The target was a bacterial type II toxin-antitoxin system toxin of the RelE/ParE family.

Target sequence: MAWTTDYTDTALKQLRGLDKQSAKRILDFMDERVSGRDDPRAAGKALTGPLGGLWRYRVGDFRVICDIQDGALRVLVLQLGNRRDIYR

Starting nanobody, numbered sequentially along the chain: QVQLQESGGGLVQAGGSLRLSCAASGSSIRDYIMGWYRQAPGKQRELVAHSLPKGSTNYADSVKGRFTISRDNAKNTVYLQMNSLKPEDTAVYYCNAVELLPVGGYVQYWGQGTQVTVSS

Predicted starting complex, target first:
Amino acid sequence: MAWTTDYTDTALKQLRGLDKQSAKRILDFMDERVSGRDDPRAAGKALTGPLGGLWRYRVGDFRVICDIQDGALRVLVLQLGNRRDIYR
Amino acid sequence: QVQLQESGGGLVQAGGSLRLSCAASGSSIRDYIMGWYRQAPGKQRELVAHSLPKGSTNYADSVKGRFTISRDNAKNTVYLQMNSLKPEDTAVYYCNAVELLPVGGYVQYWGQGTQVTVSS
Repeated sequence: MAWTTDYTDTALKQLRGLDKQSAKRILDFMDERVSGRDDPRAAGKALTGPLGGLWRYRVGDFRVICDIQDGALRVLVLQLGNRRDIYR
Repeated sequence: QVQLQESGGGLVQAGGSLRLSCAASGSSIRDYIMGWYRQAPGKQRELVAHSLPKGSTNYADSVKGRFTISRDNAKNTVYLQMNSLKPEDTAVYYCNAVELLPVGGYVQYWGQGTQVTVSS
């Protein structure tokens, strides 16, 4: 039983807007540490409030917001971005 | 920005059914997290159901098996089908939209609410 990762259109657009190195780091993280493992919750943190039920991973300075769908064995990436780039 | 307008509330006998609608305008809800919350007098607002952009749904334990959230992106509308209603389902029901921002973070939008009253 292996978990898979999928991306919304919004998340794909965000990913394509990153520099090549940053995009690769996020893709490698999702492929190596999340989708190929038995427990997608072994890394990351549960969100609360309006995003309650969603999960957040940190990949360097980036945050990746996901819906972990246990019934489908799928981690759906909803949003990603880098808060540190706000000042650039 | 999205504007949300709920409808379909009313008075119903226990065991009955209602279908709530939430019409959205101003923006497509396709990529929004859409949800229904409720607030009974003297209680905190609580989540009833979420609908995620790619069809995943979540329900409060108290409504599982009785309530169904659905969306129609073509009509820009979200529904809550409420079956086997109980007096404890009496509350104001609010439509909620969560927009995930391209730069990160989110913004919430709320409707004005629609009253559901379930009599014994």

All structures and binding effects described here were computed rather than measured, so however plausible they seem, they remain predictions.

The first candidate carried Y106F in the binder's CDR3, where the tyrosine rested against target P50 and L51. Predicted affinity was essentially unchanged, and the starting nanobody remained the working design. Phenylalanine kept both contacts, suggesting that this nonpolar loop had little use for the hydroxyl. Elsewhere, binder R30 gained a salt bridge to target D9, and binder K54 left target T8.

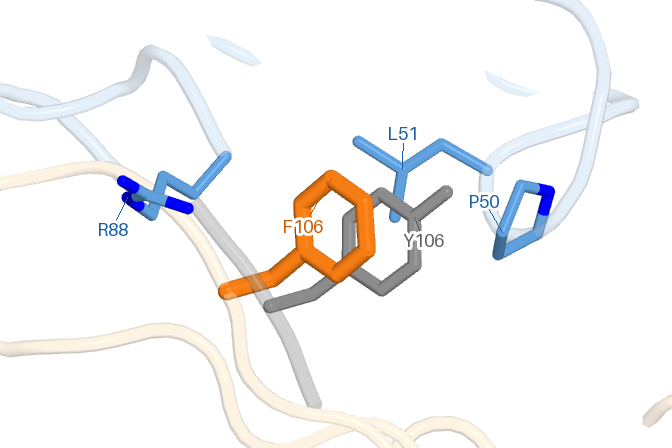
Y106F beside target P50, L51 and R88, with the old side chain in gray, the new one in orange and target residues in blue. These views use one predicted model apiece and draw its polar contacts as dashes; the text follows the consensus of the predictions, so the two can differ.

V103E changed a CDR3 valine that had no lasting contact with the target. Computed binding stayed about level, and valine was retained. The glutamate only grazed target Q14 and D85, probably leaving its charge in solvent. Binder H50 gained a hydrogen bond to the backbone of target G52, while binder K54 lost its contact with target T8.

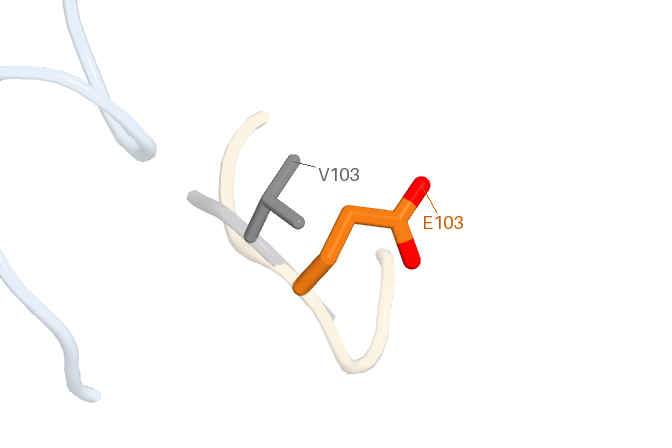
V103E, with no target residue near enough to be drawn.

L100D replaced a CDR3 leucine that lay against target L78 and Q79. The candidate ranked lower and was dropped. It could not be placed reliably on the target, so its contacts were unknown. A likely explanation was that aspartate gave up hydrophobic contact and brought a charge that is costly to bury beside a leucine.

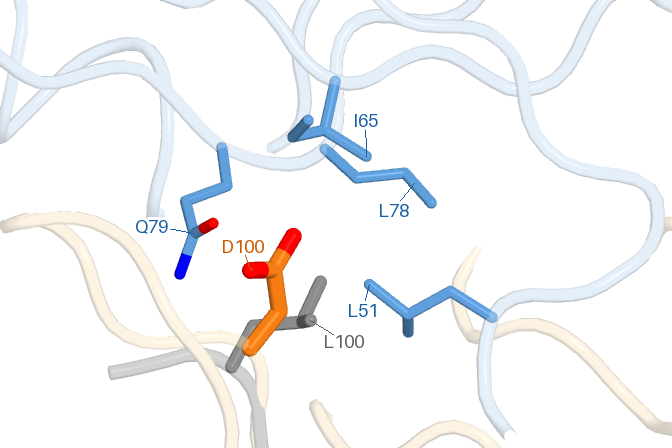
L100D laid onto the earlier design's pose, with target L51, I65, L78 and Q79.

In H50Y+V98I, the binder's CDR2 histidine had lightly touched target P50 and G52, and its CDR3 valine had brushed target P50 and L51. The pair made no real difference to the prediction and was not kept. The tyrosine hydrogen-bonded to the backbone of target G52, and the isoleucine settled against target P50 and L51. Binder K54 traded target T8 for a salt bridge to target D6, but binder D31 approached the like-charged target D9, so gains and costs may have cancelled.

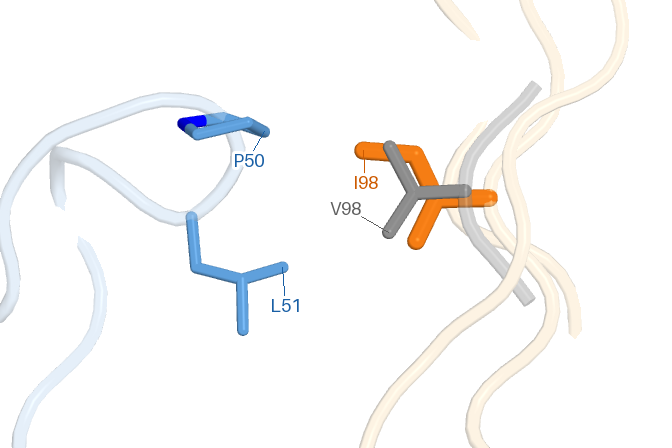
V98I with target P50 and L51.

S56G+P102Q altered a CDR2 serine that hydrogen-bonded to target D67 and a CDR3 proline whose backbone bonded to target Q14. This candidate came out ahead in the prediction and became the working design. Glutamine preserved the backbone bond and added contact with target K13, while glycine only skimmed target D67 and Q69. Binder K54 left target T8, forming a salt bridge to target D6 and a backbone hydrogen bond to target R74. Either the glutamine's reach or a more flexible CDR2 could have been responsible.

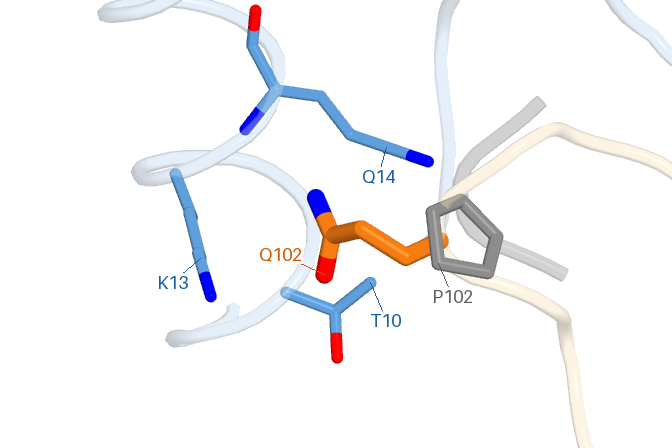
P102Q with target T10, K13 and Q14.

L100Y+L101T changed adjacent CDR3 leucines, the first lying against target L78 and Q79, the second bonding through its backbone to target Q14 and Q79. Computed binding went down sharply, and both leucines stayed. No dependable binding arrangement emerged. Tyrosine may have been too bulky, or the beta-branched threonine may have disturbed the backbone, but the effects could not be separated.

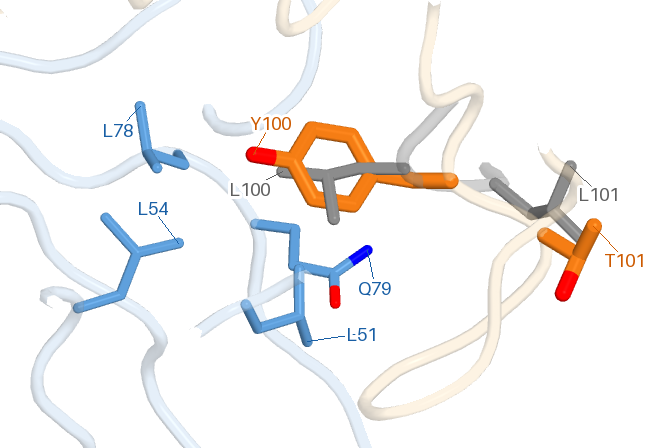
L100Y+L101T with target L51, L54, L78 and Q79.

G105M added a side chain to a CDR3 glycine whose backbone hydrogen-bonded to target Q79. Predicted affinity was lower, so it was set aside. Methionine reached target I86 but lost the glycine's bond. The binder's Q102 backbone switched from target Q14 to Q79, and binder V103 moved against target I65 and Q79. Making room for the side chain apparently forced a less favorable loop shape.

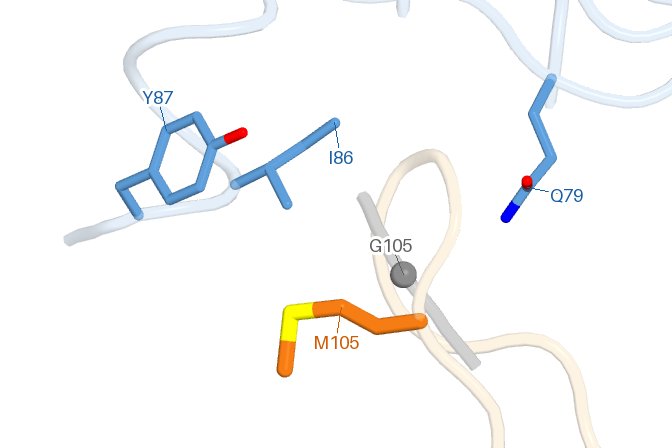
G105M with target Q79, I86 and Y87.

G104E replaced the neighboring glycine, which sat loosely among target Q14, Q79, D85, I86 and Y87. The substitution was expected to hurt and was not adopted. Glutamate contacted target L47 and formed a salt bridge with target R56, and binder V103 met target R63, N82 and I86. However, the backbone bonds from binder Q102 to target Q14 and from binder G105 to target Q79 disappeared. Even a new salt bridge seemed unable to pay for displacing the loop.

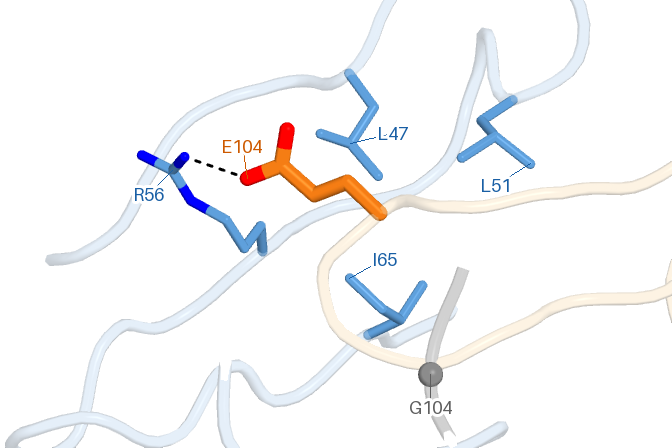
G104E with target L47, L51, R56 and I65, the old binder laid onto the new pose.

P53L+G105E involved a CDR2 proline resting on target L78 and the CDR3 glycine bonded to target Q79. The candidate ranked below the working design. Leucine still touched target L78, and glutamate met target I86 in place of the backbone bond. The binder shifted, gaining contact with target P50 and G52 while CDR2 lost its links to target D6, D67 and R74. Those losses plausibly outweighed the gains, though either substitution could have caused the movement.

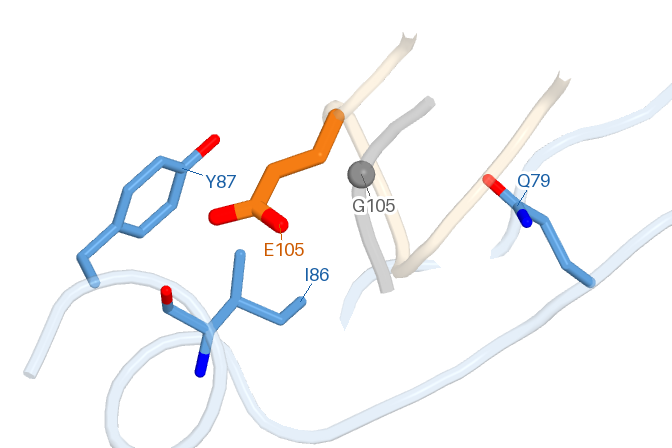
G105E with target Q79, I86 and Y87.

L52I+G105P changed the same glycine along with a CDR2 leucine that lay against target L54 and D67. It came out far behind in the prediction, with no trustworthy placement on the target. Proline lacks an amide hydrogen and cannot adopt many of glycine's backbone angles, which made it a reasonable suspect, although isoleucine's share was unknown.

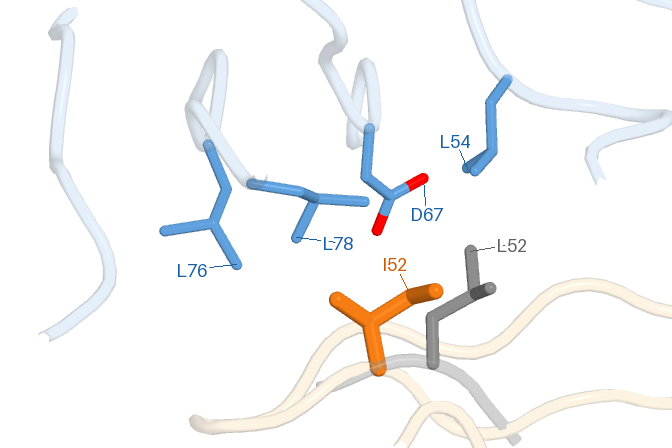
L52I with target L54, D67, L76 and L78.

G104V+Y106L replaced the binder glycine near target Q14, Q79 and the D85 to Y87 loop, together with the tyrosine on target P50 and L51. Predicted affinity was much lower, and neither substitution was kept. The modelled complex was too uncertain to read for contacts. Valine may have strained a turn that needed glycine, and leucine may have covered the target less well than a ring.

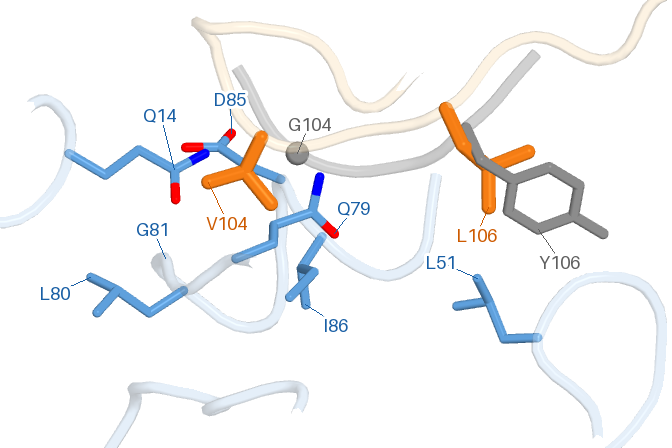
G104V+Y106L with target Q14, L51, Q79, L80, G81, D85 and I86.

I33Q changed a CDR1 isoleucine in glancing contact with target L51 and L54. Computed binding went down, so isoleucine stayed. Glutamine hydrogen-bonded to the backbone of target P50 and binder H50 met target G52, but binder K54 lost its salt bridge to target D6. That loss, or the cost of placing a polar amide near two leucines, may have exceeded the value of the new bond.

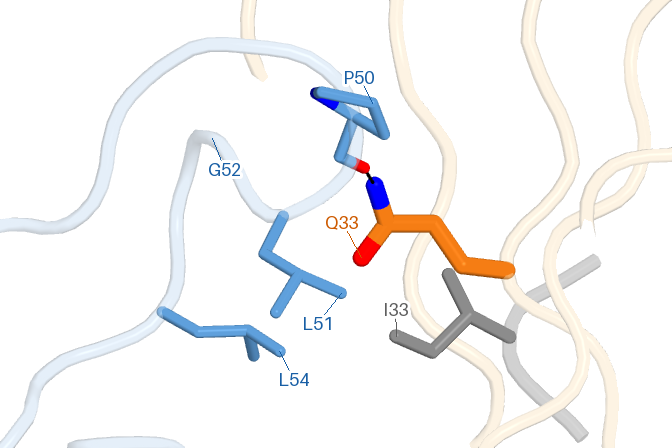
I33Q with target P50, L51, G52 and L54.

D31E+V103T lengthened a CDR1 aspartate lying near the like-charged target D9 and replaced a CDR3 valine that just reached target D85. The candidate ranked higher, and both substitutions entered the working design. Glutamate remained near the charge of target D9, but now lay against target D9 and T10, hydrogen-bonded to both backbones and made a further bond to that threonine. Binder T103 was as loosely engaged as the valine had been. The contacts pointed to glutamate's extra reach, though it was not tested alone.

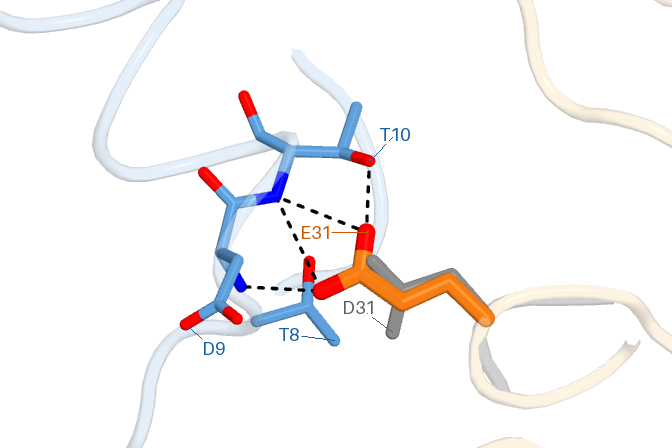
D31E with target T8, D9 and T10.

R30L+L52P replaced the CDR1 arginine paired with target D9 and the CDR2 leucine on target L54 and D67. The prediction scarcely moved, and the working design stood. Binder L30 found no stable partner, while binder P52 kept target D67 but lost target L54. Unless the substitutions offset each other, neither the salt bridge nor the leucine-to-leucine contact seemed to contribute much.

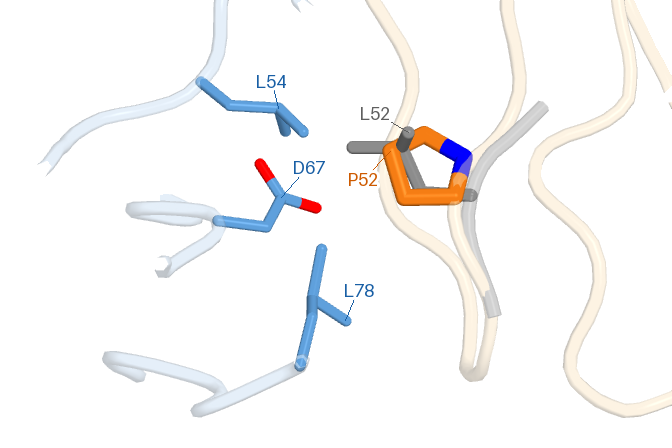
L52P with target L54, D67 and L78.

Q102K changed the CDR3 glutamine that lay along target K13 and bonded through its backbone to target Q14. Predicted affinity fell, and glutamine was retained. The backbone bond survived, but the new lysine put a positive charge beside target K13, and binder E31 lost its packing against target D9. Repulsion between the lysines was the simplest explanation.

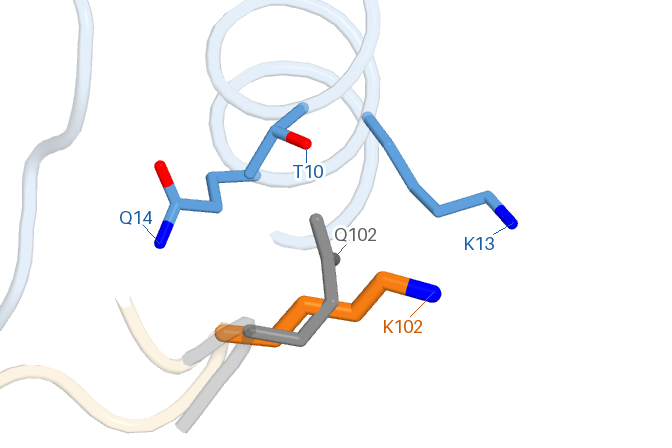
Q102K with target T10, K13 and Q14.

G55V+Y106M altered a CDR2 glycine that brushed target Q69 and the CDR3 tyrosine covering target P50 and L51. This pair finished behind the working design in the prediction. Methionine kept the tyrosine's partners, and the backbone bond to target R74 passed from binder K54 to V55. With so little changed, the contacts did not explain the result, although a strained turn or the missing ring might have.

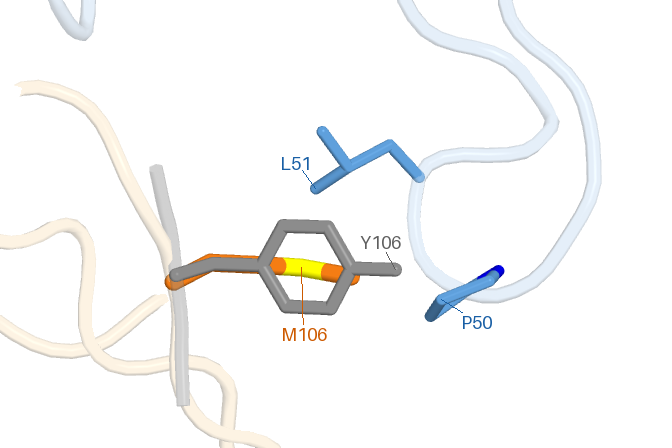
Y106M with target P50 and L51.

L52P+Q108I changed the binder leucine on target L54 and D67 and a CDR3 glutamine touching target P50. Computed binding was about the same, and neither was carried forward. Proline again held only target D67, and isoleucine maintained the contact with target P50. Two level results with proline suggested that leucine was not essential at binder position 52.

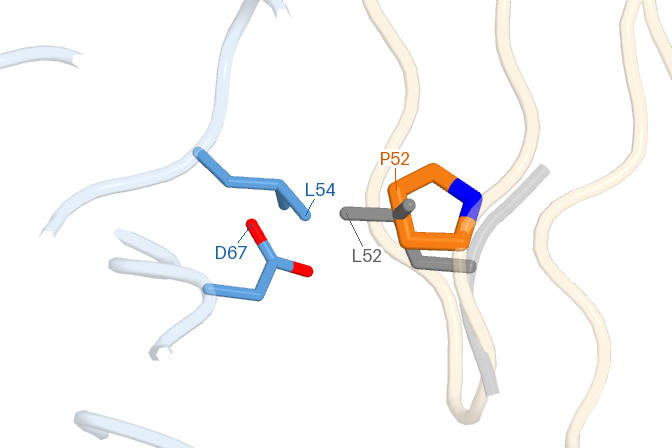
L52P with target L54 and D67.

E31D+G55P shortened the CDR1 glutamate bonded to target D9 and T10 and replaced the CDR2 glycine near target Q69. The combination was expected to hurt and was discarded. Aspartate made no persistent contact, consistent with a need for the longer side chain. Proline still only grazed target Q69, but binder P53 lost target L78 and binder K54 lost its backbone bond to target R74, so both loops may have contributed.

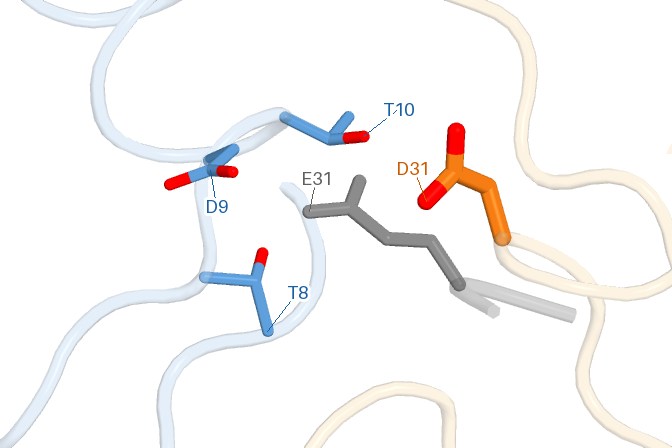
E31D with target T8, D9 and T10.

L52K put lysine in place of the CDR2 leucine that contacted target L54 and D67. Predicted affinity was far higher, and this became the working design. Lysine stayed against target D67 and formed a salt bridge with it, probably supplying a countercharge where leucine had merely covered an acidic group. Binder E31 also gained contact with target T8 and binder P53 a backbone bond to target Q69, while binder L101 lost its bond to target Q14.

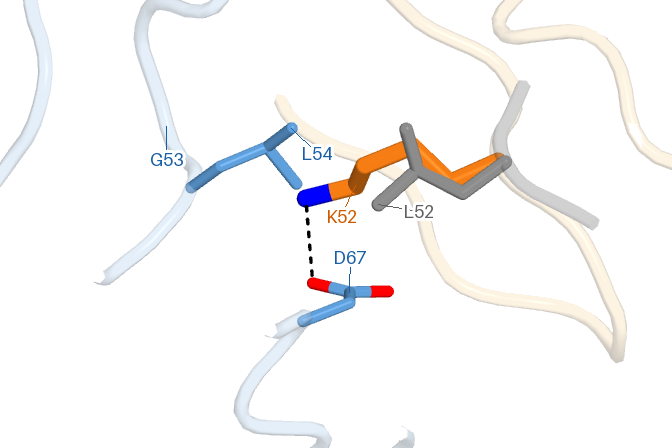
L52K with target G53, L54 and D67.

The best design overall carried D31E+L52K+S56G+P102Q+V103T. It ranked far above the starting nanobody, and its interface was predicted with confidence.

Final sequence: QVQLQESGGGLVQAGGSLRLSCAASGSSIREYIMGWYRQAPGKQRELVAHSKPKGGTNYADSVKGRFTISRDNAKNTVYLQMNSLKPEDTAVYYCNAVELLQTGGYVQYWGQGTQVTVSS

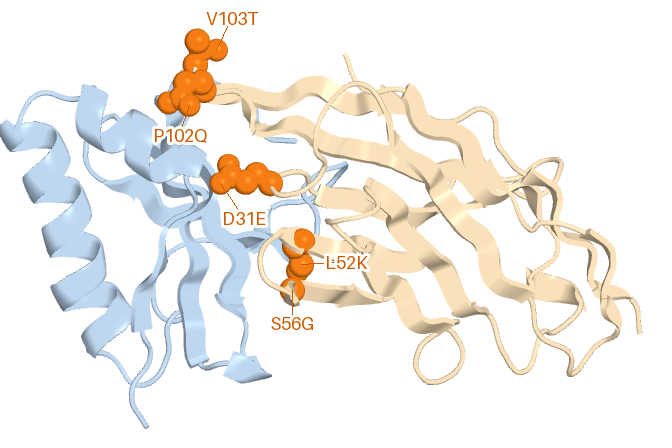
The whole final complex, with the target in pale blue, the binder in pale orange and side chains that differ from the start as orange spheres.

Taken together, the predictions favored a positive charge at binder position 52, facing target D67, the only gain traced to a single substitution. Beside it, they favored a CDR2 that kept binder P53 on target L78 and binder K54 paired with target D6, with backbone bonds to target Q69 and R74. Glutamate at binder position 31 reached target D9 and T10, and neutral glutamine at 102 suited target K13, although each arrived with a second substitution.

In CDR3, the predictions favored leucine at 100 against target L78 and Q79, backbone bonds from positions 101 and 105 to target Q79, and glycine at both 104 and 105. Tyrosine and phenylalanine served about equally at binder position 106 over target P50 and L51, while binder positions 30, 103 and 108 appeared tolerant. The changes to avoid, as computed, were aspartate at 100, lysine at 102, glutamine at 33 and side chains on the two CDR3 glycines. Replacing binder G55 was also suspect, though it was only tried in pairs. New contacts tended not to help predicted binding when they displaced the backbone bonds and salt bridges already holding CDR2 and CDR3 on the target.